# Reading a nanobody interface on a Thiothrix HPt protein

The target is an HPt domain-containing protein from Thiothrix, or possibly one domain of it. Its site is a helical surface where hydrophobic side chains lie between two glutamates and a histidine–lysine pair.

Target sequence: MTAHSPINATTYAELQEIMADEFAEIIDFFITDTESSLKLLQHCVDTQDSAQVGTICHKLKSSSKIIGAFELAEFTRLLEDYKDHQNQTAAALHISQMREEFSRVLTWLKQQPAIA

Starting nanobody: EVQLVESGGGVVQPGGSLRLSCAASGFTSTLSVMYWYRQAAGIERELIAAINIFGDTKYVDSVKGRFTISRDNSENTMYLQMNSLRAEDTGLYYCARVFMADDVDEPSEADIDSWGQGTLVTVSS

Folding the sequences together gives this model.
Amino acid sequence: MTAHSPINATTYAELQEIMADEFAEIIDFFITDTESSLKLLQHCVDTQDSAQVGTICHKLKSSSKIIGAFELAEFTRLLEDYKDHQNQTAAALHISQMREEFSRVLTWLKQQPAIA
Amino acid sequence: EVQLVESGGGVVQPGGSLRLSCAASGFTSTLSVMYWYRQAAGIERELIAAINIFGDTKYVDSVKGRFTISRDNSENTMYLQMNSLRAEDTGLYYCARVFMADDVDEPSEADIDSWGQGTLVTVSS
Repeated sequence: MTAHSPINATTYAELQEIMADEFAEIIDFFITDTESSLKLLQHCVDTQDSAQVGTICHKLKSSSKIIGAFELAEFTRLLEDYKDHQNQTAAALHISQMREEFSRVLTWLKQQPAIA
Repeated sequence: EVQLVESGGGVVQPGGSLRLSCAASGFTSTLSVMYWYRQAAGIERELIAAINIFGDTKYVDSVKGRFTISRDNSENTMYLQMNSLRAEDTGLYYCARVFMADDVDEPSEADIDSWGQGTLVTVSS
């Protein structure tokens, strides 16, 4: 069985080196913020607030790329397009993809020595 | 919440230099893009420089070669070294921050999580 890593190890290591003592706080913030954002995104899609979906996705895409969660960033970019097409079925799919990928990211993060 | 406070503004002759500071307090995480904006009287605020934690920078053309943005992450402070100042550099200088970002291009205003109050730079003979 092979599973593609949800986080790019080189990107993650570079961030850890630069952030030094702040690294754990940044990861904790990322986790908390992403959890809150996913709940808010579901609400915004349900109420068809496409501008707010675009805003939340733009920020979450950036934070995902920073820690090296490139697949999560890609699913976030796909949901960002909701501001343009307003397709509810596509949005529901992309939110589901984001939740699954975030779960993979969390599992990977828990396996890292600096976080445990 | 982060609070940003600019300092270092003043009156200087053309060709002179000033160094502006932007000190952050509160939630001061260094994983951010920091910006300098400037606003001349009667004109919209314009982005003039940006820097991320990795040292990537961007400048508007009118200040390239004269202004240098830098940051001291241990002091939660960003700087703008302004050399060869001209009368057209007169204005109110603001710092701004986007947390959890690395893109040095101009941000959406909705992404900015904090603005400073501004520090006045006057270039006059």

All structures and outcomes here are computed predictions, with no binding measured. Numbering runs sequentially along each chain rather than following an antibody scheme. Each variant is built on and compared with the best so far, the working design.

## The CDR3 loop and its neighbors

The Phe27Trp, Met100Leu variant shows poorer predicted binding. Binder Met100, in CDR3, originally rests against target Ile26, Phe29, Phe30 and Ser63, while Phe27, in CDR1, only grazes the site. The variant cannot be placed reliably, so its contacts cannot tell us which change hurts.

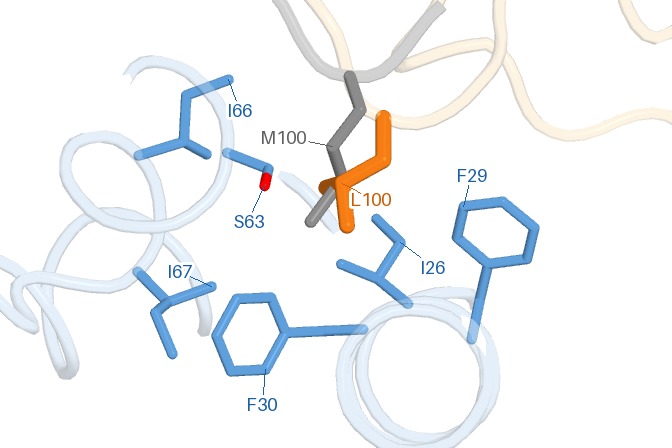
Met100Leu, with the old side chain gray, the new one orange, and target residues including Ile26, Phe29 and Phe30 blue. Dashes in these pictures mark polar contacts in a single prediction; the description keeps to bonds found in a majority of the models.

Thr30Ser with Glu106Asp is a predicted improvement and becomes the working design. Binder Ser30 keeps both hydrogen bonds to target Glu22, and Asp106 now brushes target His58. Binder Phe27 and Asp111 also gain packing against target Glu25 and Lys59, respectively. Neither change can be credited alone.

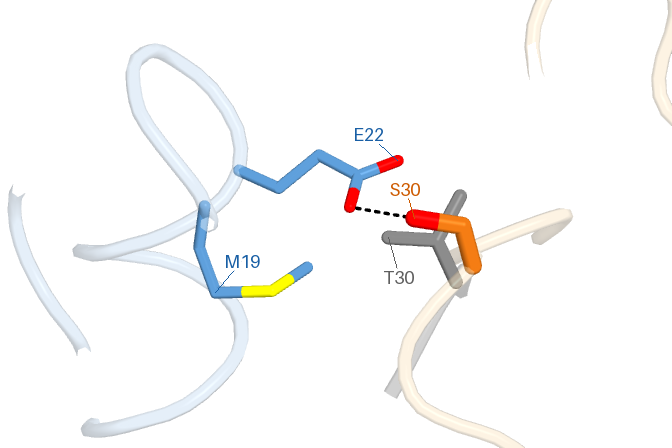
Thr30Ser beside target Met19 and Glu22.

In the Met100Gly, Ala110Val variant, the modelled hold is far weaker, and no dependable pose emerges. Glycine removes the side chain covering the target's hydrophobic patch, a likely cost, though replacing binder Ala110 near target Thr55 may contribute.

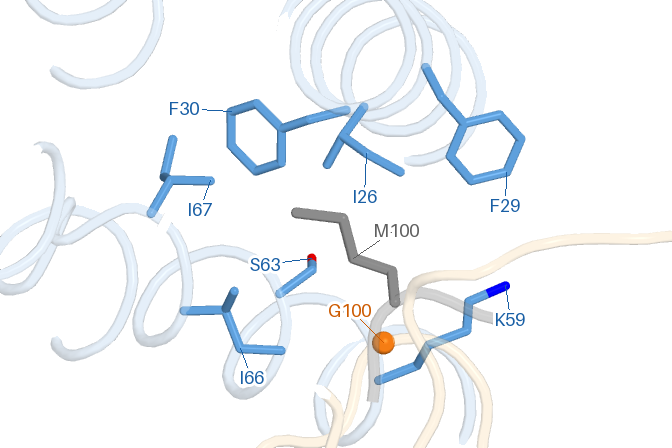
Met100Gly facing target Ile26, Phe29, Phe30 and Ser63.

The Met100Phe variant shows better predicted binding and is carried forward. The ring keeps methionine's four partners and also reaches target Ile66 and Ile67. Fuller coverage of this nonpolar patch plausibly outweighs the packing lost at binder Phe27 and Asp111.

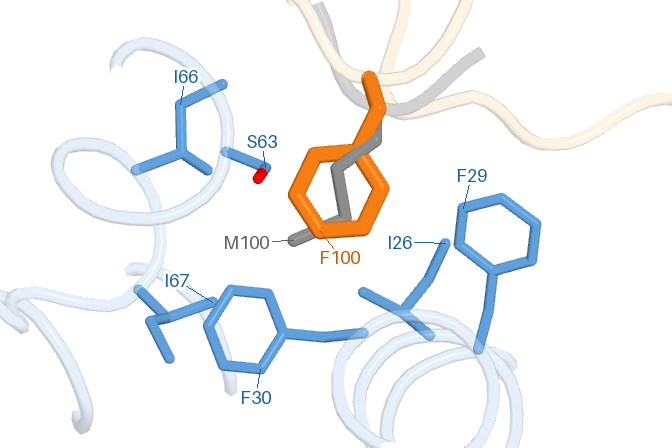
Met100Phe among target Ile26, Phe29, Phe30, Ile66 and Ile67.

## Around the hydrophobic patch

Phe27Leu with Phe54Tyr makes little predicted difference and is not kept. Either ring at binder position 54, in CDR2, lies against target Ile18, suggesting the added hydroxyl is tolerated. Leu27 gives up only a faint contact with target Glu25.

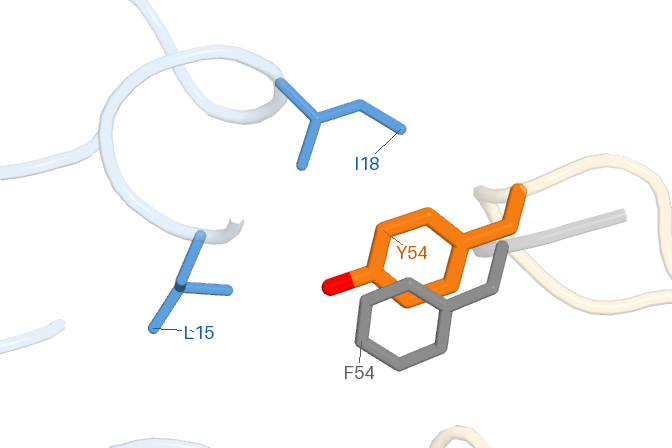
Phe54Tyr beside target Leu15 and Ile18.

In the Leu31Ala variant, the computed hold is weaker. Binder Leu31 spans target Met19, Ile26 and Ile66, whereas alanine reaches only Met19. Its single methyl group appears too short to bridge these hydrophobic side chains.

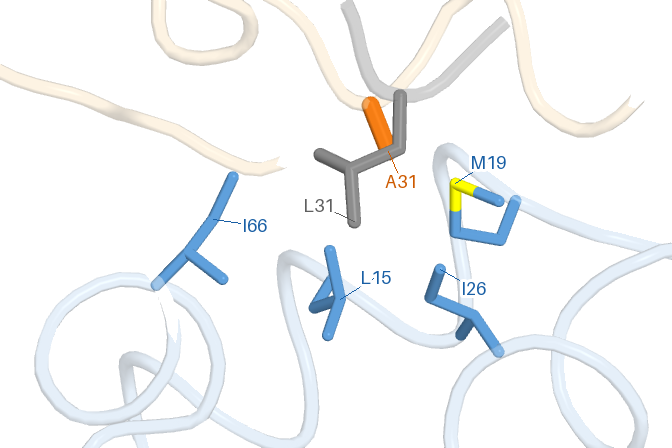
Leu31Ala facing target Leu15, Met19, Ile26 and Ile66.

The Phe99Val, Asp102Gln variant shows far poorer predicted binding. Binder Phe99 lies against target Ile26 and Phe29, but valine scarcely reaches the latter. Position 102 keeps its contact with target Ile66, so the lost ring is the likelier cause.

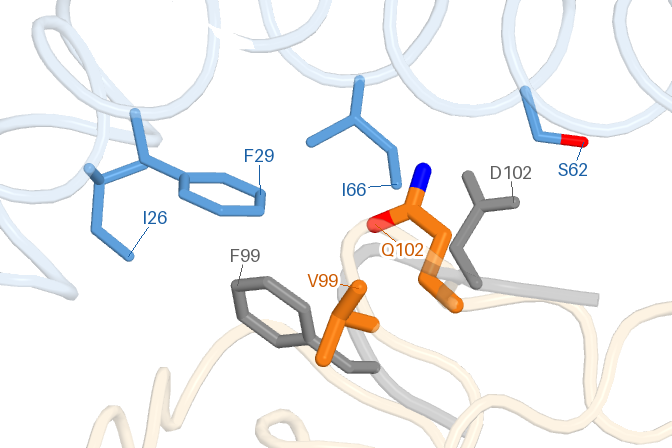
Phe99Val and Asp102Gln with target Ile26, Phe29, Ser62 and Ile66.

Phe27His with Ser29Arg is predicted to be about level with the working design, which stays. Two glancing CDR1 residues now form a hydrogen bond and a salt bridge, respectively, with target Glu25. These may only repay the cost of drawing polar groups out of water.

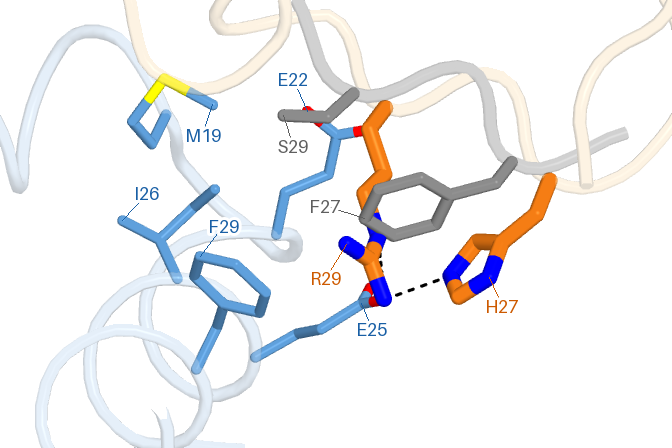
Ser29Arg and Phe27His near target Glu22, Glu25 and Ile26.

In the Phe99Met variant, the predicted hold is far weaker. Methionine is hydrophobic too, yet it makes no lasting contact where the ring met target Ile26 and Phe29. This single change suggests that position 99 needs a broad, rigid shape as well as nonpolar character.

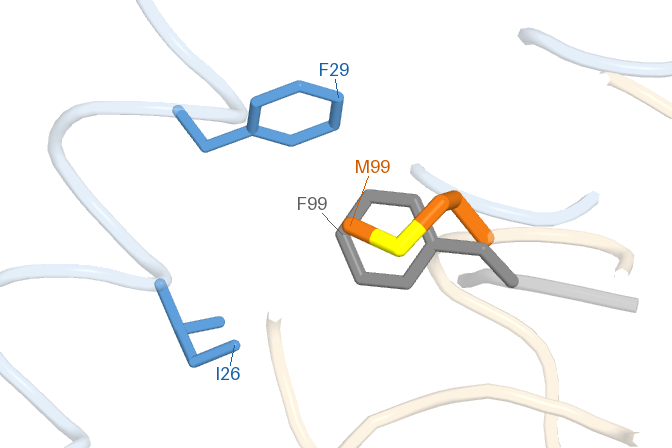
Phe99Met beside target Ile26 and Phe29.

The Phe27Val, Phe100Val, Ala101Ser, Ala110Leu variant shows far poorer predicted binding and has no reliable placement. Of the replaced binder residues, only Phe100 was extensively engaged. Valine probably cannot cover the same patch, but four simultaneous changes leave the cause open.

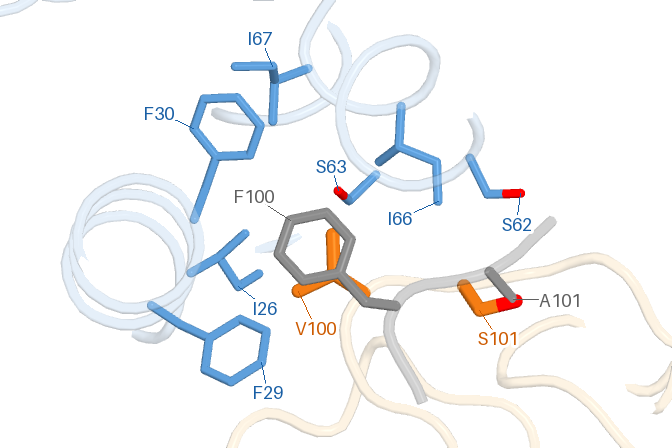
Phe100Val and Ala101Ser near target Phe29, Phe30, Ser62 and Ile66.

## CDR1 and the acidic edge

Ser29Asn with Asp102Leu improves on the working design in the prediction, and both changes are kept. Where serine only skimmed the surface, binder Asn29 nestles against target Glu22 and Ile26 and hydrogen-bonds to Glu25. Leu102 still meets target Ile66, now offering that nonpolar partner a hydrocarbon instead of a charge. Either change could help.

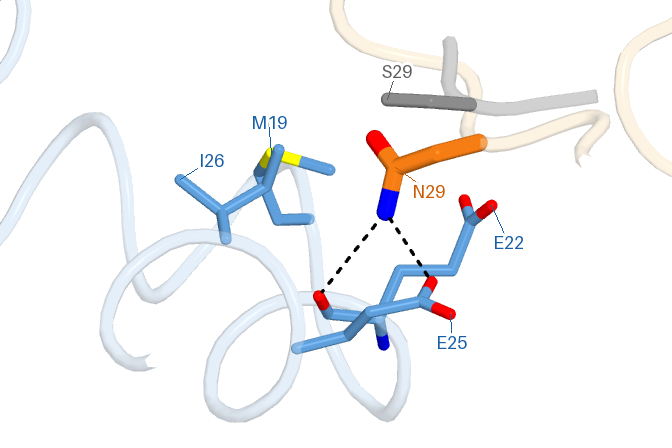
Ser29Asn beside target Met19, Glu22, Glu25 and Ile26.

In the Leu31Ser, Leu102Gln variant, the modelled hold is far weaker. Binder Leu31 had contacted target Leu15, Met19, Ile26 and Ile66, a cluster that small, polar serine hardly engages. Gln102 retains target Ile66 and adds Lys65, but binder Asn29 loses its hydrogen bond. New polar contacts elsewhere apparently cannot compensate.

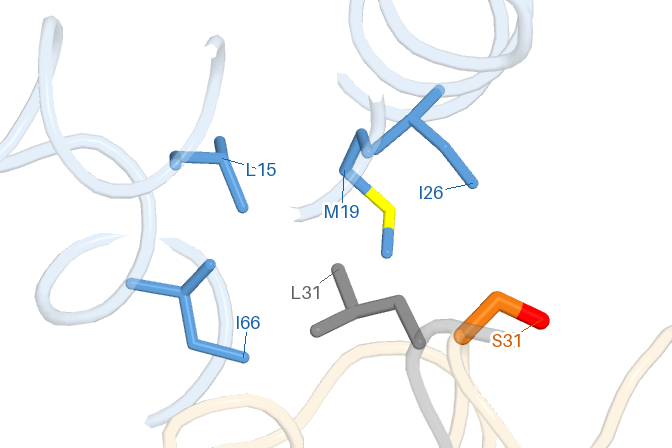
Leu31Ser facing target Leu15, Met19, Ile26 and Ile66.

The Phe27Lys, Thr28Lys, Asn29Phe, Asp111Leu variant shows far poorer predicted binding. Lys27 forms a salt bridge with target Glu25 and Leu111 settles against target His58 and Lys59, while Lys28 stays marginal. However, binder position 29 disengages, and Ser30 loses both hydrogen bonds to target Glu22. Disruption of CDR1's fit seems to outweigh the added charge pairing.

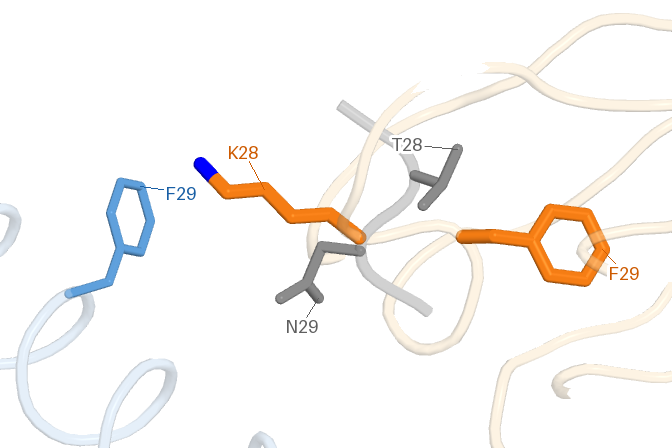
Binder changes Asn29Phe and Thr28Lys with the target's Phe29, the old binder overlaid on the new pose.

## Across CDR1 and CDR3

Ser30Arg with Phe100Tyr is a large predicted step back, with no trustworthy pose. Bulky arginine may disturb the hydrogen bonds serine made to target Glu22, or tyrosine may push a hydroxyl into the nonpolar patch around target Phe30. The two possibilities cannot be separated.

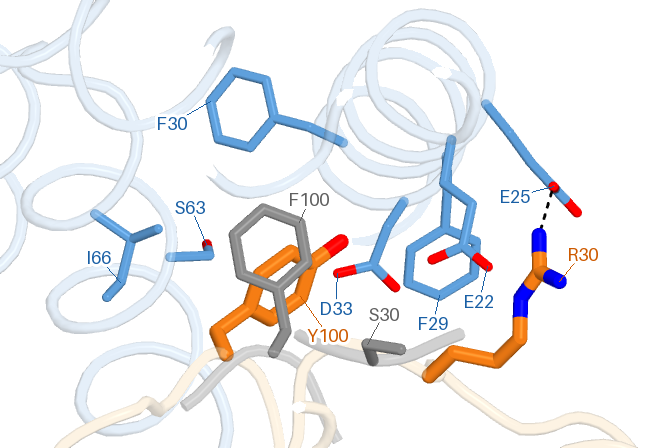
Phe100Tyr and Ser30Arg with target Glu22, Glu25, Phe29 and Phe30.

In the Ser30Thr, Ile53Leu, Phe100Met, Ser108Ile variant, the predicted hold is stronger, and all four changes are kept. Thr30 adds packing to its hydrogen bonds with target Glu22, and Ile108 reaches target His58 where serine had no stable partner. Leu53 loosens against target Ile18, and Met100 keeps the ring's partners except target Ile67. Since phenylalanine beat methionine as a lone change, the gain may come from the other positions.

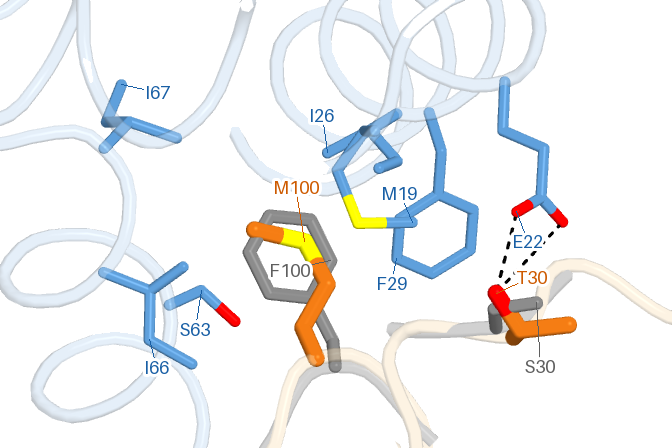
Phe100Met and Ser30Thr with target Glu22, Ile26, Phe29 and Ile66.

The Leu31Val variant shows far poorer predicted binding. Valine keeps target Met19 and Ile26 but trades Leu15 for Ile66, while binder Asn29 loses its hydrogen bonds to target Glu22 and Glu25. The shorter side chain, branched close to the backbone, may shift how the loop sits.

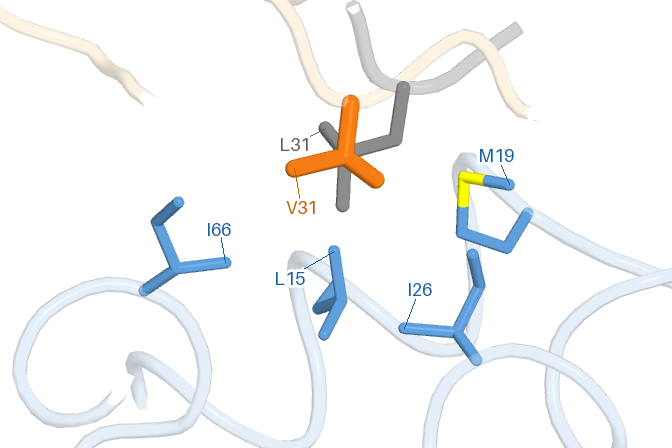
Leu31Val among target Leu15, Met19, Ile26 and Ile66.

## The whole interface

The best design is the Ser30Thr, Ile53Leu, Phe100Met, Ser108Ile variant. It has a confidently modelled interface and is predicted to bind far better than the start. Its net changes are Ser29Asn, Ile53Leu, Asp102Leu, Glu106Asp and Ser108Ile.

Final sequence: EVQLVESGGGVVQPGGSLRLSCAASGFTNTLSVMYWYRQAAGIERELIAAINLFGDTKYVDSVKGRFTISRDNSENTMYLQMNSLRAEDTGLYYCARVFMALDVDDPIEADIDSWGQGTLVTVSS

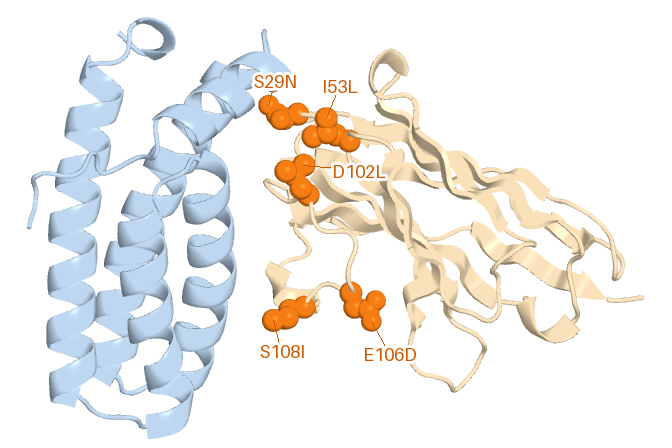
The final complex, with the target pale blue, the binder pale orange and side chains that differ from the start as orange spheres.

The predictions favor a hydrophobic center built from three binder residues. Leucine at 31 bridges target Leu15, Met19 and Ile26, phenylalanine at 99 meets target Phe29, and methionine or phenylalanine at 100 covers the patch around target Phe30. Beside them, the favored designs place asparagine at 29 and threonine or serine at 30 to hydrogen-bond with the target's Glu22 and Glu25 edge. Binder Ile108 and Asp111 engage target His58, though their individual worth is untested.

The predictions argue against shortening binder Leu31 or removing the ring at 99. Variants with glycine, valine, leucine or tyrosine at 100 also fare poorly, always alongside other changes. Adding positive charge to CDR1 brings no predicted gain in the combinations tried, even when a salt bridge forms, so close fit appears to matter more here than opposite charge.